Biochemist: The target is a transposase IS200-like domain-containing protein.

Target sequence: MRKNNYKLHGYISTNRSKHNLKAHLILVCKYRKKLLVGLLNDEIKAIIDKIANTSDFNIIAMESDIDHLHLMVQYLPKVSITQIIRKIKQITTFRIWQDKRFYHLLCRNFWKEKTFWSDGYFACSVGEATPETIKKYIENQA

Starting minibinder sequence: MSYLISPIQFAREMLEVLRAQRRLGGEGAKGLLDPAEVIERSLAFQERRLERLEREERRRRRR

Modelled complex:
Amino acid sequence: MRKNNYKLHGYISTNRSKHNLKAHLILVCKYRKKLLVGLLNDEIKAIIDKIANTSDFNIIAMESDIDHLHLMVQYLPKVSITQIIRKIKQITTFRIWQDKRFYHLLCRNFWKEKTFWSDGYFACSVGEATPETIKKYIENQA
Amino acid sequence: MSYLISPIQFAREMLEVLRAQRRLGGEGAKGLLDPAEVIERSLAFQERRLERLEREERRRRRR
């Protein structure tokens, strides 16, 4: 019932923090289309931040390189990497196809179906993020 | 943005993971058409990015 107690900007609440998981994710544009540039890249990153703000995971960091997106996420044990990836792919694709700024660009690249991301992903779990580790990173960024 | 770690630390952590996955044959890749190519391109990206970020950090410290 206390969702906000477990969701702070930059980390998940401390009363369950020793069970937090961390993973490195890579998502790839379908057909290796070089679309993670300019305003579309900015908007995709903004959508992903909004997804995380209302979900059971946090974005530790993300960076894109024209046709793939690198993410580091922190999540609770009851949330699977597959669920995180599915949510990111589905919502970003839906939102950008509804955005008139990008509709024609997307049509030129994906004319048979409204898609964006390749099937599949890279994921590697790297153990738990501890409260001490999270606190140290926050302090160092100030 | 909502980043918890510095860009340099993020690049270093990604490189560590990707180098380990290259040694292990890309076991973290699920359903990708060419996992080795994704890993190699991601390594190259993060290596270039880290080099740039470290150069910028040295300039700031020299003033």

Structural biologist: Every structure here, and every gain, loss or tie, is computed rather than measured.

Biochemist: The first round is I5Y/V38A. The binder's loop residue Ile5 touches target Ile60 and Met72, and its Val38, in helix 2, meets target Val28. Should we consider this a downgrade from the start?

Structural biologist: Yes, a large predicted downgrade. No reliable bound arrangement emerges. Tyrosine may crowd one hydrophobic contact while alanine underfills the other, but their effects can't be separated.

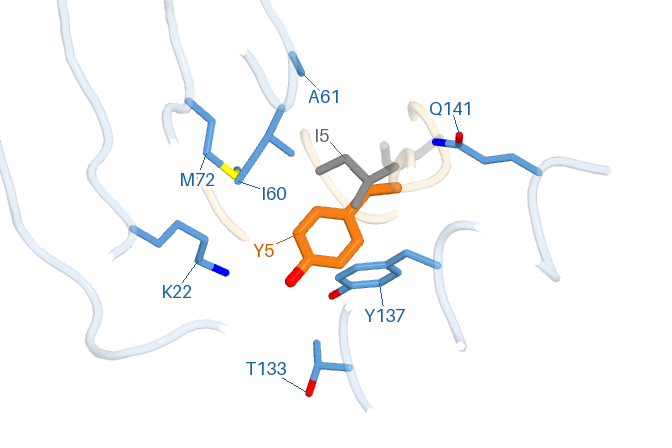
I5Y overlaid on the earlier pose near Ile60 and Met72, with the old side chain gray, the new one orange and target residues blue. Throughout, dashed lines are the polar contacts of just the one model drawn; the text follows the consensus of the predictions, so the two can differ.

Biochemist: Binder loop residue Ala29 grazes target Tyr121 and Phe122. Relative to the running best, is A29I tighter or looser?

Structural biologist: Looser, by prediction. Isoleucine rests against Phe122, so the contacts don't explain the loss. Perhaps its branched side chain strains the loop.

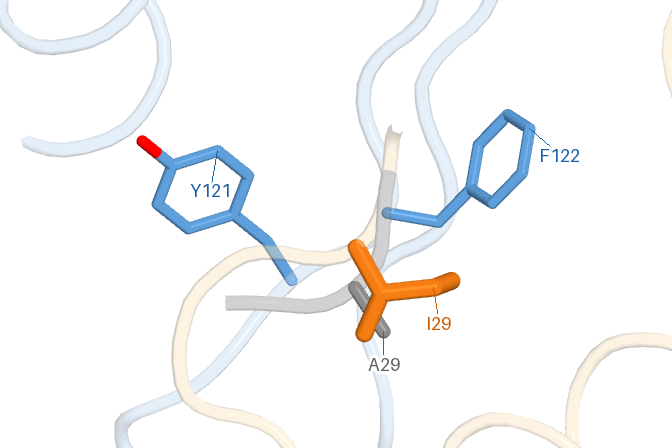
A29I beside target Tyr121 and Phe122.

Biochemist: Binder loop residue Leu4 touches target Tyr11 and Ile60, sharing a backbone hydrogen bond with the latter. Gln46, in binder helix 2, hydrogen-bonds to target His70. Is L4R/Q46F an upgrade?

Structural biologist: Yes, a predicted upgrade, and it becomes the running best. Arg4 forms a salt bridge with target Asp49 and bonds to the backbone of target Ile59, while Phe46 lies against His70. The binder shifts, and its Ile5 takes up a backbone bond with Ile60. Aromatic packing or the new seating may help, though neither substitution can claim the credit alone.

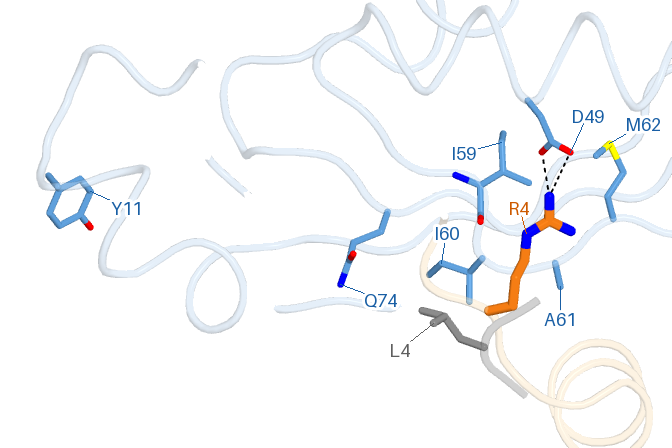
L4R near target Asp49, Ile59 and Ile60.

Biochemist: Binder loop residue Lys30 lies along target Tyr121, their backbones hydrogen-bonded. Say whether K30R hurts or helps.

Structural biologist: Neither, as computed, so lysine stays. Arginine trades Tyr121 for target Gln141, and binder Ser42 meets target His70. Keeping the positive charge may make the exchange tolerable.

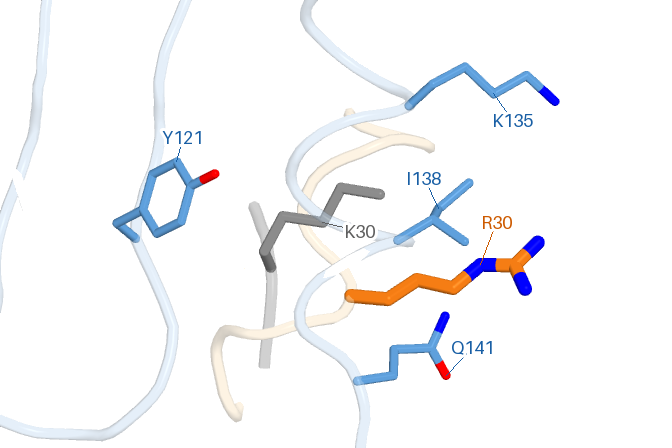
K30R with target Tyr121 and Gln141.

Biochemist: Binder loop residue Glu27 has no lasting partner. Arg41, in binder helix 2, forms salt bridges with target Asp65 and Asp67, touches His68 and sits near Arg32. Can you tell me whether E27W/R41H damages the interface?

Structural biologist: No, binding is expected to hold, though the pair isn't kept. In a shifted pose, Trp27 reaches target Cys124 and His41 retains only His68. New packing and less repulsion from Arg32 may offset the lost bridges.

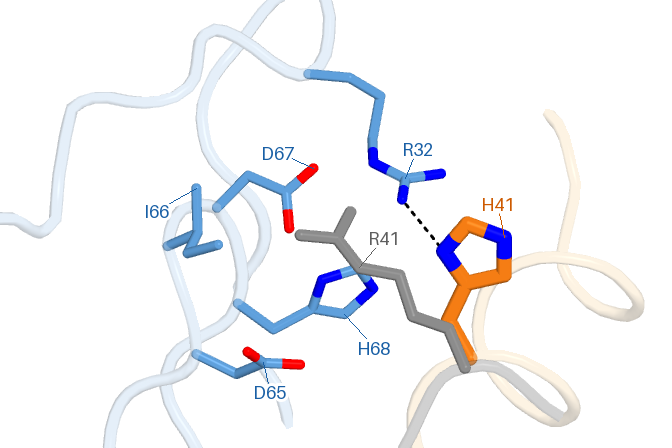
R41H among target Arg32, Asp65, Asp67 and His68.

Biochemist: Ser2, in the binder's opening loop, brushes target Asn53 and Ile59. Should S2A count as a downgrade?

Structural biologist: No, essentially a lateral move in the predictions, and serine stays. Alanine makes no persistent contact, which suggests the hydroxyl contributes little.

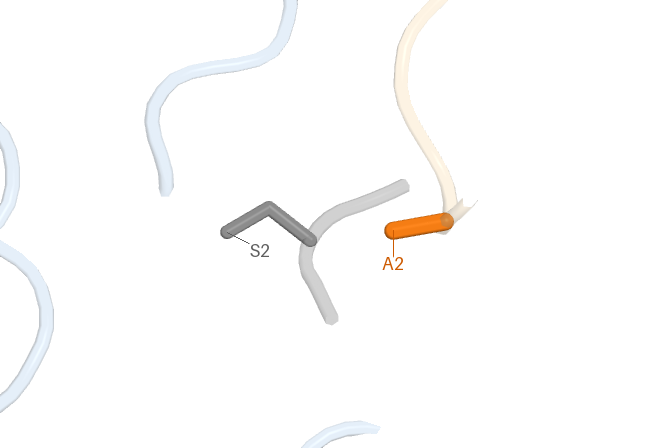
S2A, with the old binder overlaid on the new pose and no target residue close enough to draw.

Biochemist: Binder Arg4 engages target Asp49, Ile59 and Ile60. Phe10, in binder helix 1, nestles among target Ala61, Met62, Glu63, His70, Leu71 and Met72. Is R4I/F10I tighter or looser?

Structural biologist: Far looser, as modelled, with no dependable placement. Isoleucine probably can't fill the ring's broad footprint, although the arginine is lost too.

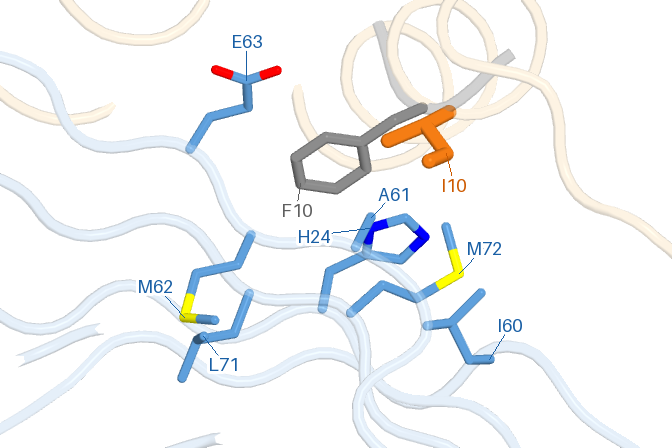
F10I overlaid on the earlier pose near target Ala61, Met62, Leu71 and Met72.

Biochemist: Binder loop residue Gly28 shares a backbone hydrogen bond with target Ala123. Is G28L an upgrade?

Structural biologist: No, it's a predicted downgrade. The bond disappears and leucine only skims target Tyr121, Phe122 and Ala123, though binder Leu32 gains target Val28. Glycine may allow a backbone shape that leucine resists.

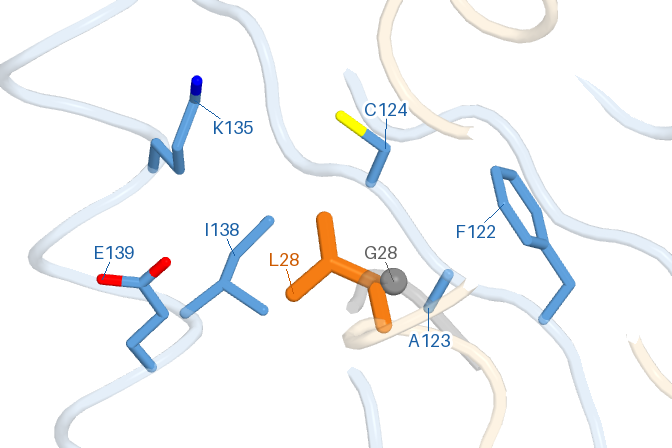
G28L near target Phe122 and Ala123.

Biochemist: Binder Glu27, in that same loop, has no stable contact with the target. Say whether E27P hurts or helps.

Structural biologist: It helps predicted binding and joins the running best. Proline has no stable partner either, but binder Val38, Ser42 and Phe45 gain contacts with target Val28, His70 and Glu63 respectively, while binder Glu13 leaves target Met72. Proline restricts the backbone, so it may steady the loop in a useful shape.

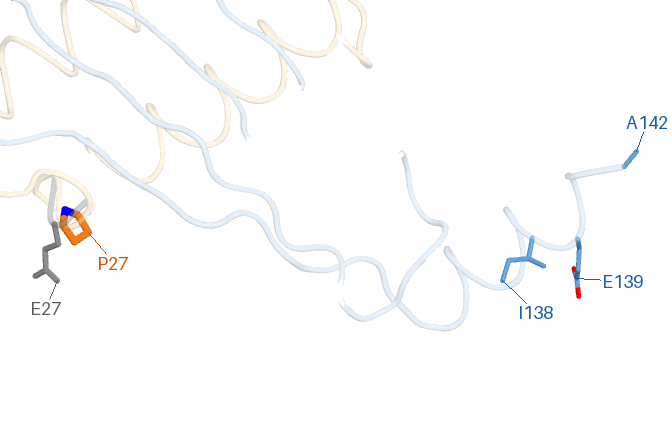
E27P with target Ile138, Glu139 and Ala142.

Biochemist: Binder Arg4 now touches only target Ile60, and binder Phe46 meets target Glu63 and His70. Does R4A/F46H damage the interface?

Structural biologist: No, predicted binding holds, and the running best stands. Ala4 makes a backbone bond with Ile60, and His46 touches and hydrogen-bonds to His70, which binder Ser42 releases. Histidine may be an adequate replacement ring.

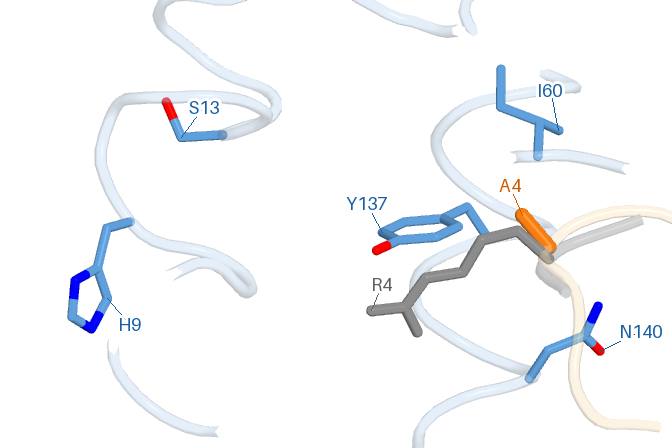
R4A near target Ile60.

Biochemist: Binder Phe10 sits against target Ala61, Glu63, His70, Leu71 and Met72, and binder Phe46 shares Glu63 and His70. Should F10K/F46T be considered a downgrade?

Structural biologist: Yes, a severe one by prediction, leaving no trustworthy complex. Lysine would put a charge into a largely hydrophobic patch, and threonine would cover less of His70. Either could be responsible.

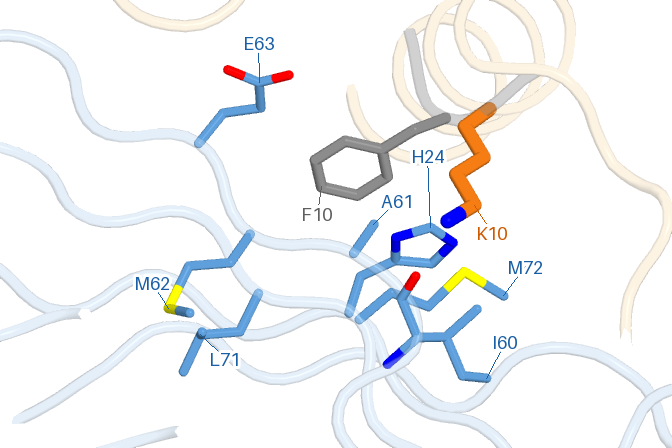
F10K overlaid on the earlier pose near target Ala61, Leu71 and Met72.

Biochemist: Binder Lys30 still has its packing and backbone bond with target Tyr121. Is K30M tighter or looser than the running best?

Structural biologist: Looser, as computed. Methionine preserves both interactions, although binder Phe46 loses target Glu63. The local contacts don't explain it, but since arginine is tolerated, positive charge may matter here.

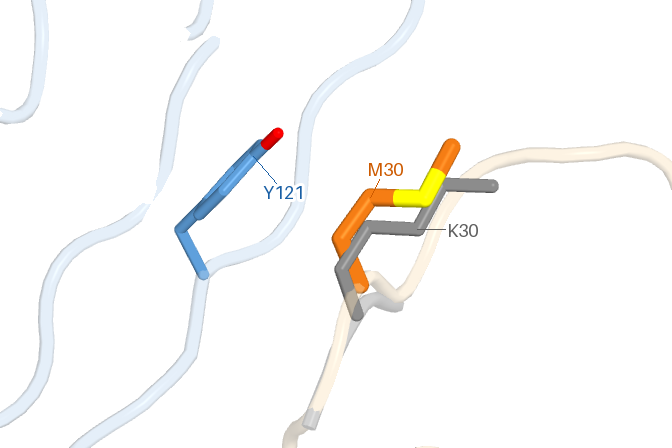
K30M beside target Tyr121.

Biochemist: Binder Ser2 now lightly touches target Asp49 and Ile59, while Gln21, in binder helix 1, leans on target Phe122. Is S2N/Q21V an upgrade?

Structural biologist: No, it's a modelled downgrade. Asn2 brushes target Asn53 and Asn58, and Val21 still meets Phe122. The contacts reveal little, though valine's poorer fit to helices could contribute.

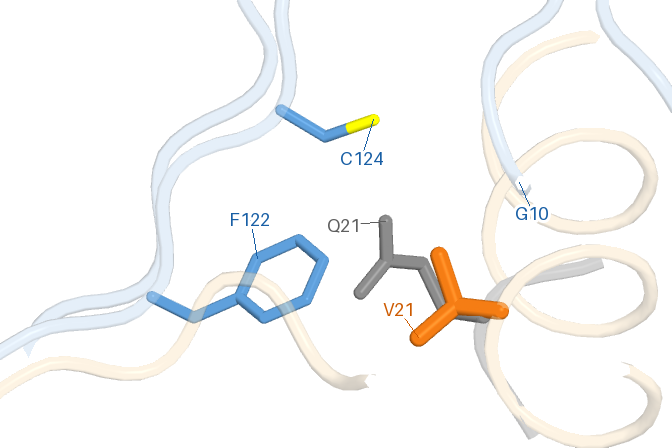
Q21V near target Phe122 and Cys124, with the old binder overlaid on the new pose.

Biochemist: Binder Gln21 and Lys30 rest on the target's neighboring Phe122 and Tyr121. Say whether Q21G/K30Y hurts or helps.

Structural biologist: It hurts predicted binding badly. Gly21 loses Phe122, while Tyr30 keeps the Tyr121 interactions and adds target Ile138. Glycine may loosen the helix, and position 30 again loses its charge.

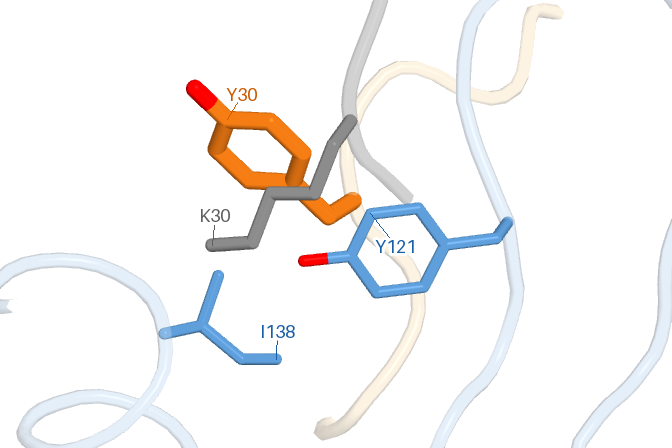
K30Y with target Tyr121 and Ile138.

Biochemist: Binder loop residue Tyr3 grazes target Ile59 and Ile60, and binder Gln21 contacts target Phe122. Would Y3I/Q21I damage the interface?

Structural biologist: Yes, binding is expected to suffer greatly. Ile3 skims target Ile60 and Gln74. Ile21 contacts target Phe122 and Cys124, but binder Val17 loses Phe122. Branching at position 21 may disturb neighboring packing, though Y3I could also be costly.

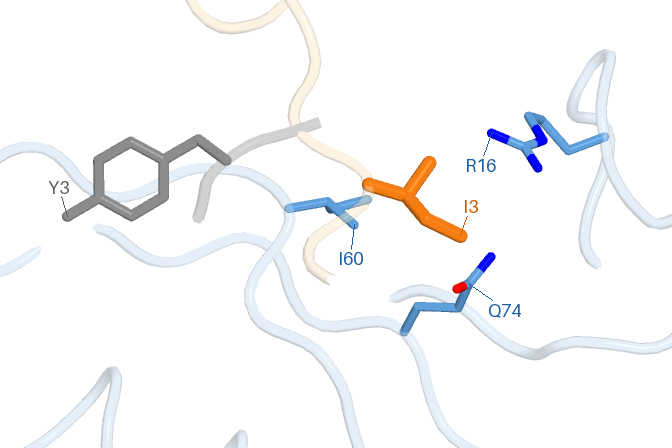
Y3I near target Ile60 and Gln74, with the old binder overlaid on the new pose.

Biochemist: With binder Gln21 on target Phe122, and binder Arg41 bridging target Asp65 and Asp67 beside His68, should Q21M/R41M count as a downgrade?

Structural biologist: Yes, a large computed downgrade, without a credible docked structure. Methionine can't pair with the aspartates or reproduce glutamine's polar tip, and either loss may matter.

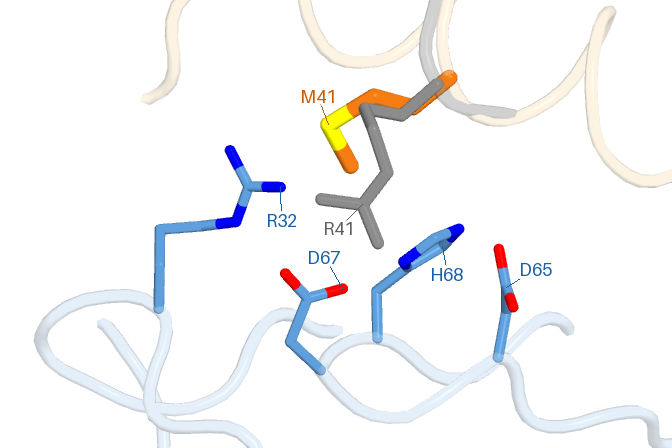
R41M among target Arg32, Asp65, Asp67 and His68.

Biochemist: In binder helix 2, Arg41 holds those salt bridges and Ser42 hydrogen-bonds to target His70. Is R41N/S42V tighter or looser?

Structural biologist: Much looser, by prediction, and the binder's position is uncertain. Asparagine is short and neutral, while valine replaces a hydroxyl with bulk. Lost bridges may not be the whole explanation, because E27W/R41H tolerates their removal.

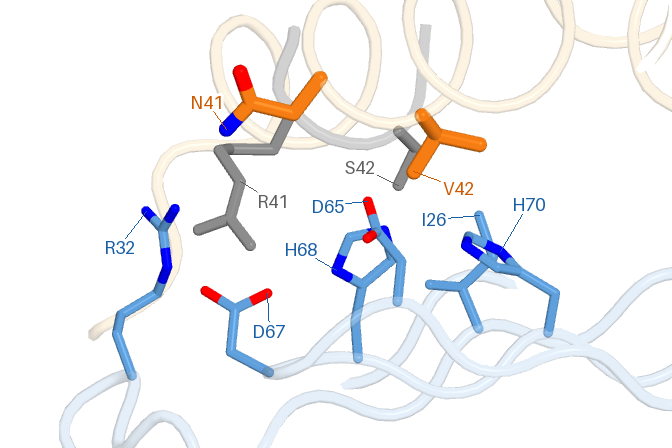
R41N/S42V near target Asp65, Asp67 and His70.

Biochemist: Binder Arg4 rests against target Ile60. Is restoring leucine with R4L an upgrade?

Structural biologist: No, it's a predicted sideways move, so arginine stays. Leu4 touches Ile60 and bonds to its backbone, and binder Met1 reaches target Asp49. Arginine appears dispensable here, which points toward Q46F as the source of the earlier gain, although Pro27 is now present too.

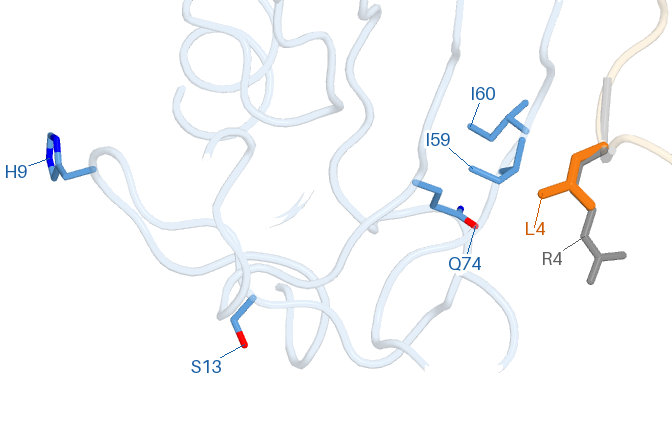
R4L near target Ile59 and Ile60.

Biochemist: Which design is best overall?

Structural biologist: The one carrying L4R/E27P/Q46F, predicted to be far better than the start, with a confidently modelled interface.

Its sequence is: MSYRISPIQFAREMLEVLRAQRRLGGPGAKGLLDPAEVIERSLAFFERRLERLEREERRRRRR

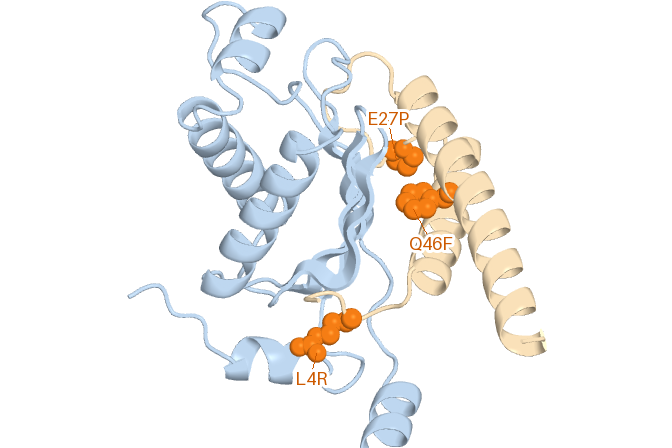
The final complex, with the target pale blue, the binder pale orange and the L4R/E27P/Q46F side chains as orange spheres.

Biochemist: What does this target want from a binder?

Structural biologist: The predictions favor aromatic rings at binder positions 10 and 46, around target His70, with Phe10 extending to Ala61, Leu71 and Met72. Binder Met14 and Val38 add hydrophobic cover over target Ile26, as Val17, Leu18 and Leu32 do over target Phe122. Binder Glu37, Arg41 and Arg49 pair with target Arg32, Asp65 and Asp67, and Glu63 respectively, while binder Ser42 bonds to His70. These roles rest on modelled contacts or paired substitutions.

In the binder loop beside target Tyr121 to Ala123, single substitutions favor proline at 27, glycine at 28, a small residue at 29 and a positive charge at 30. Binder positions 2 and 4 appear more forgiving. The predictions argue against bulk at 28 or 29 and, less certainly, against replacing Phe10 or Gln21, since every pair that changes either fares worse.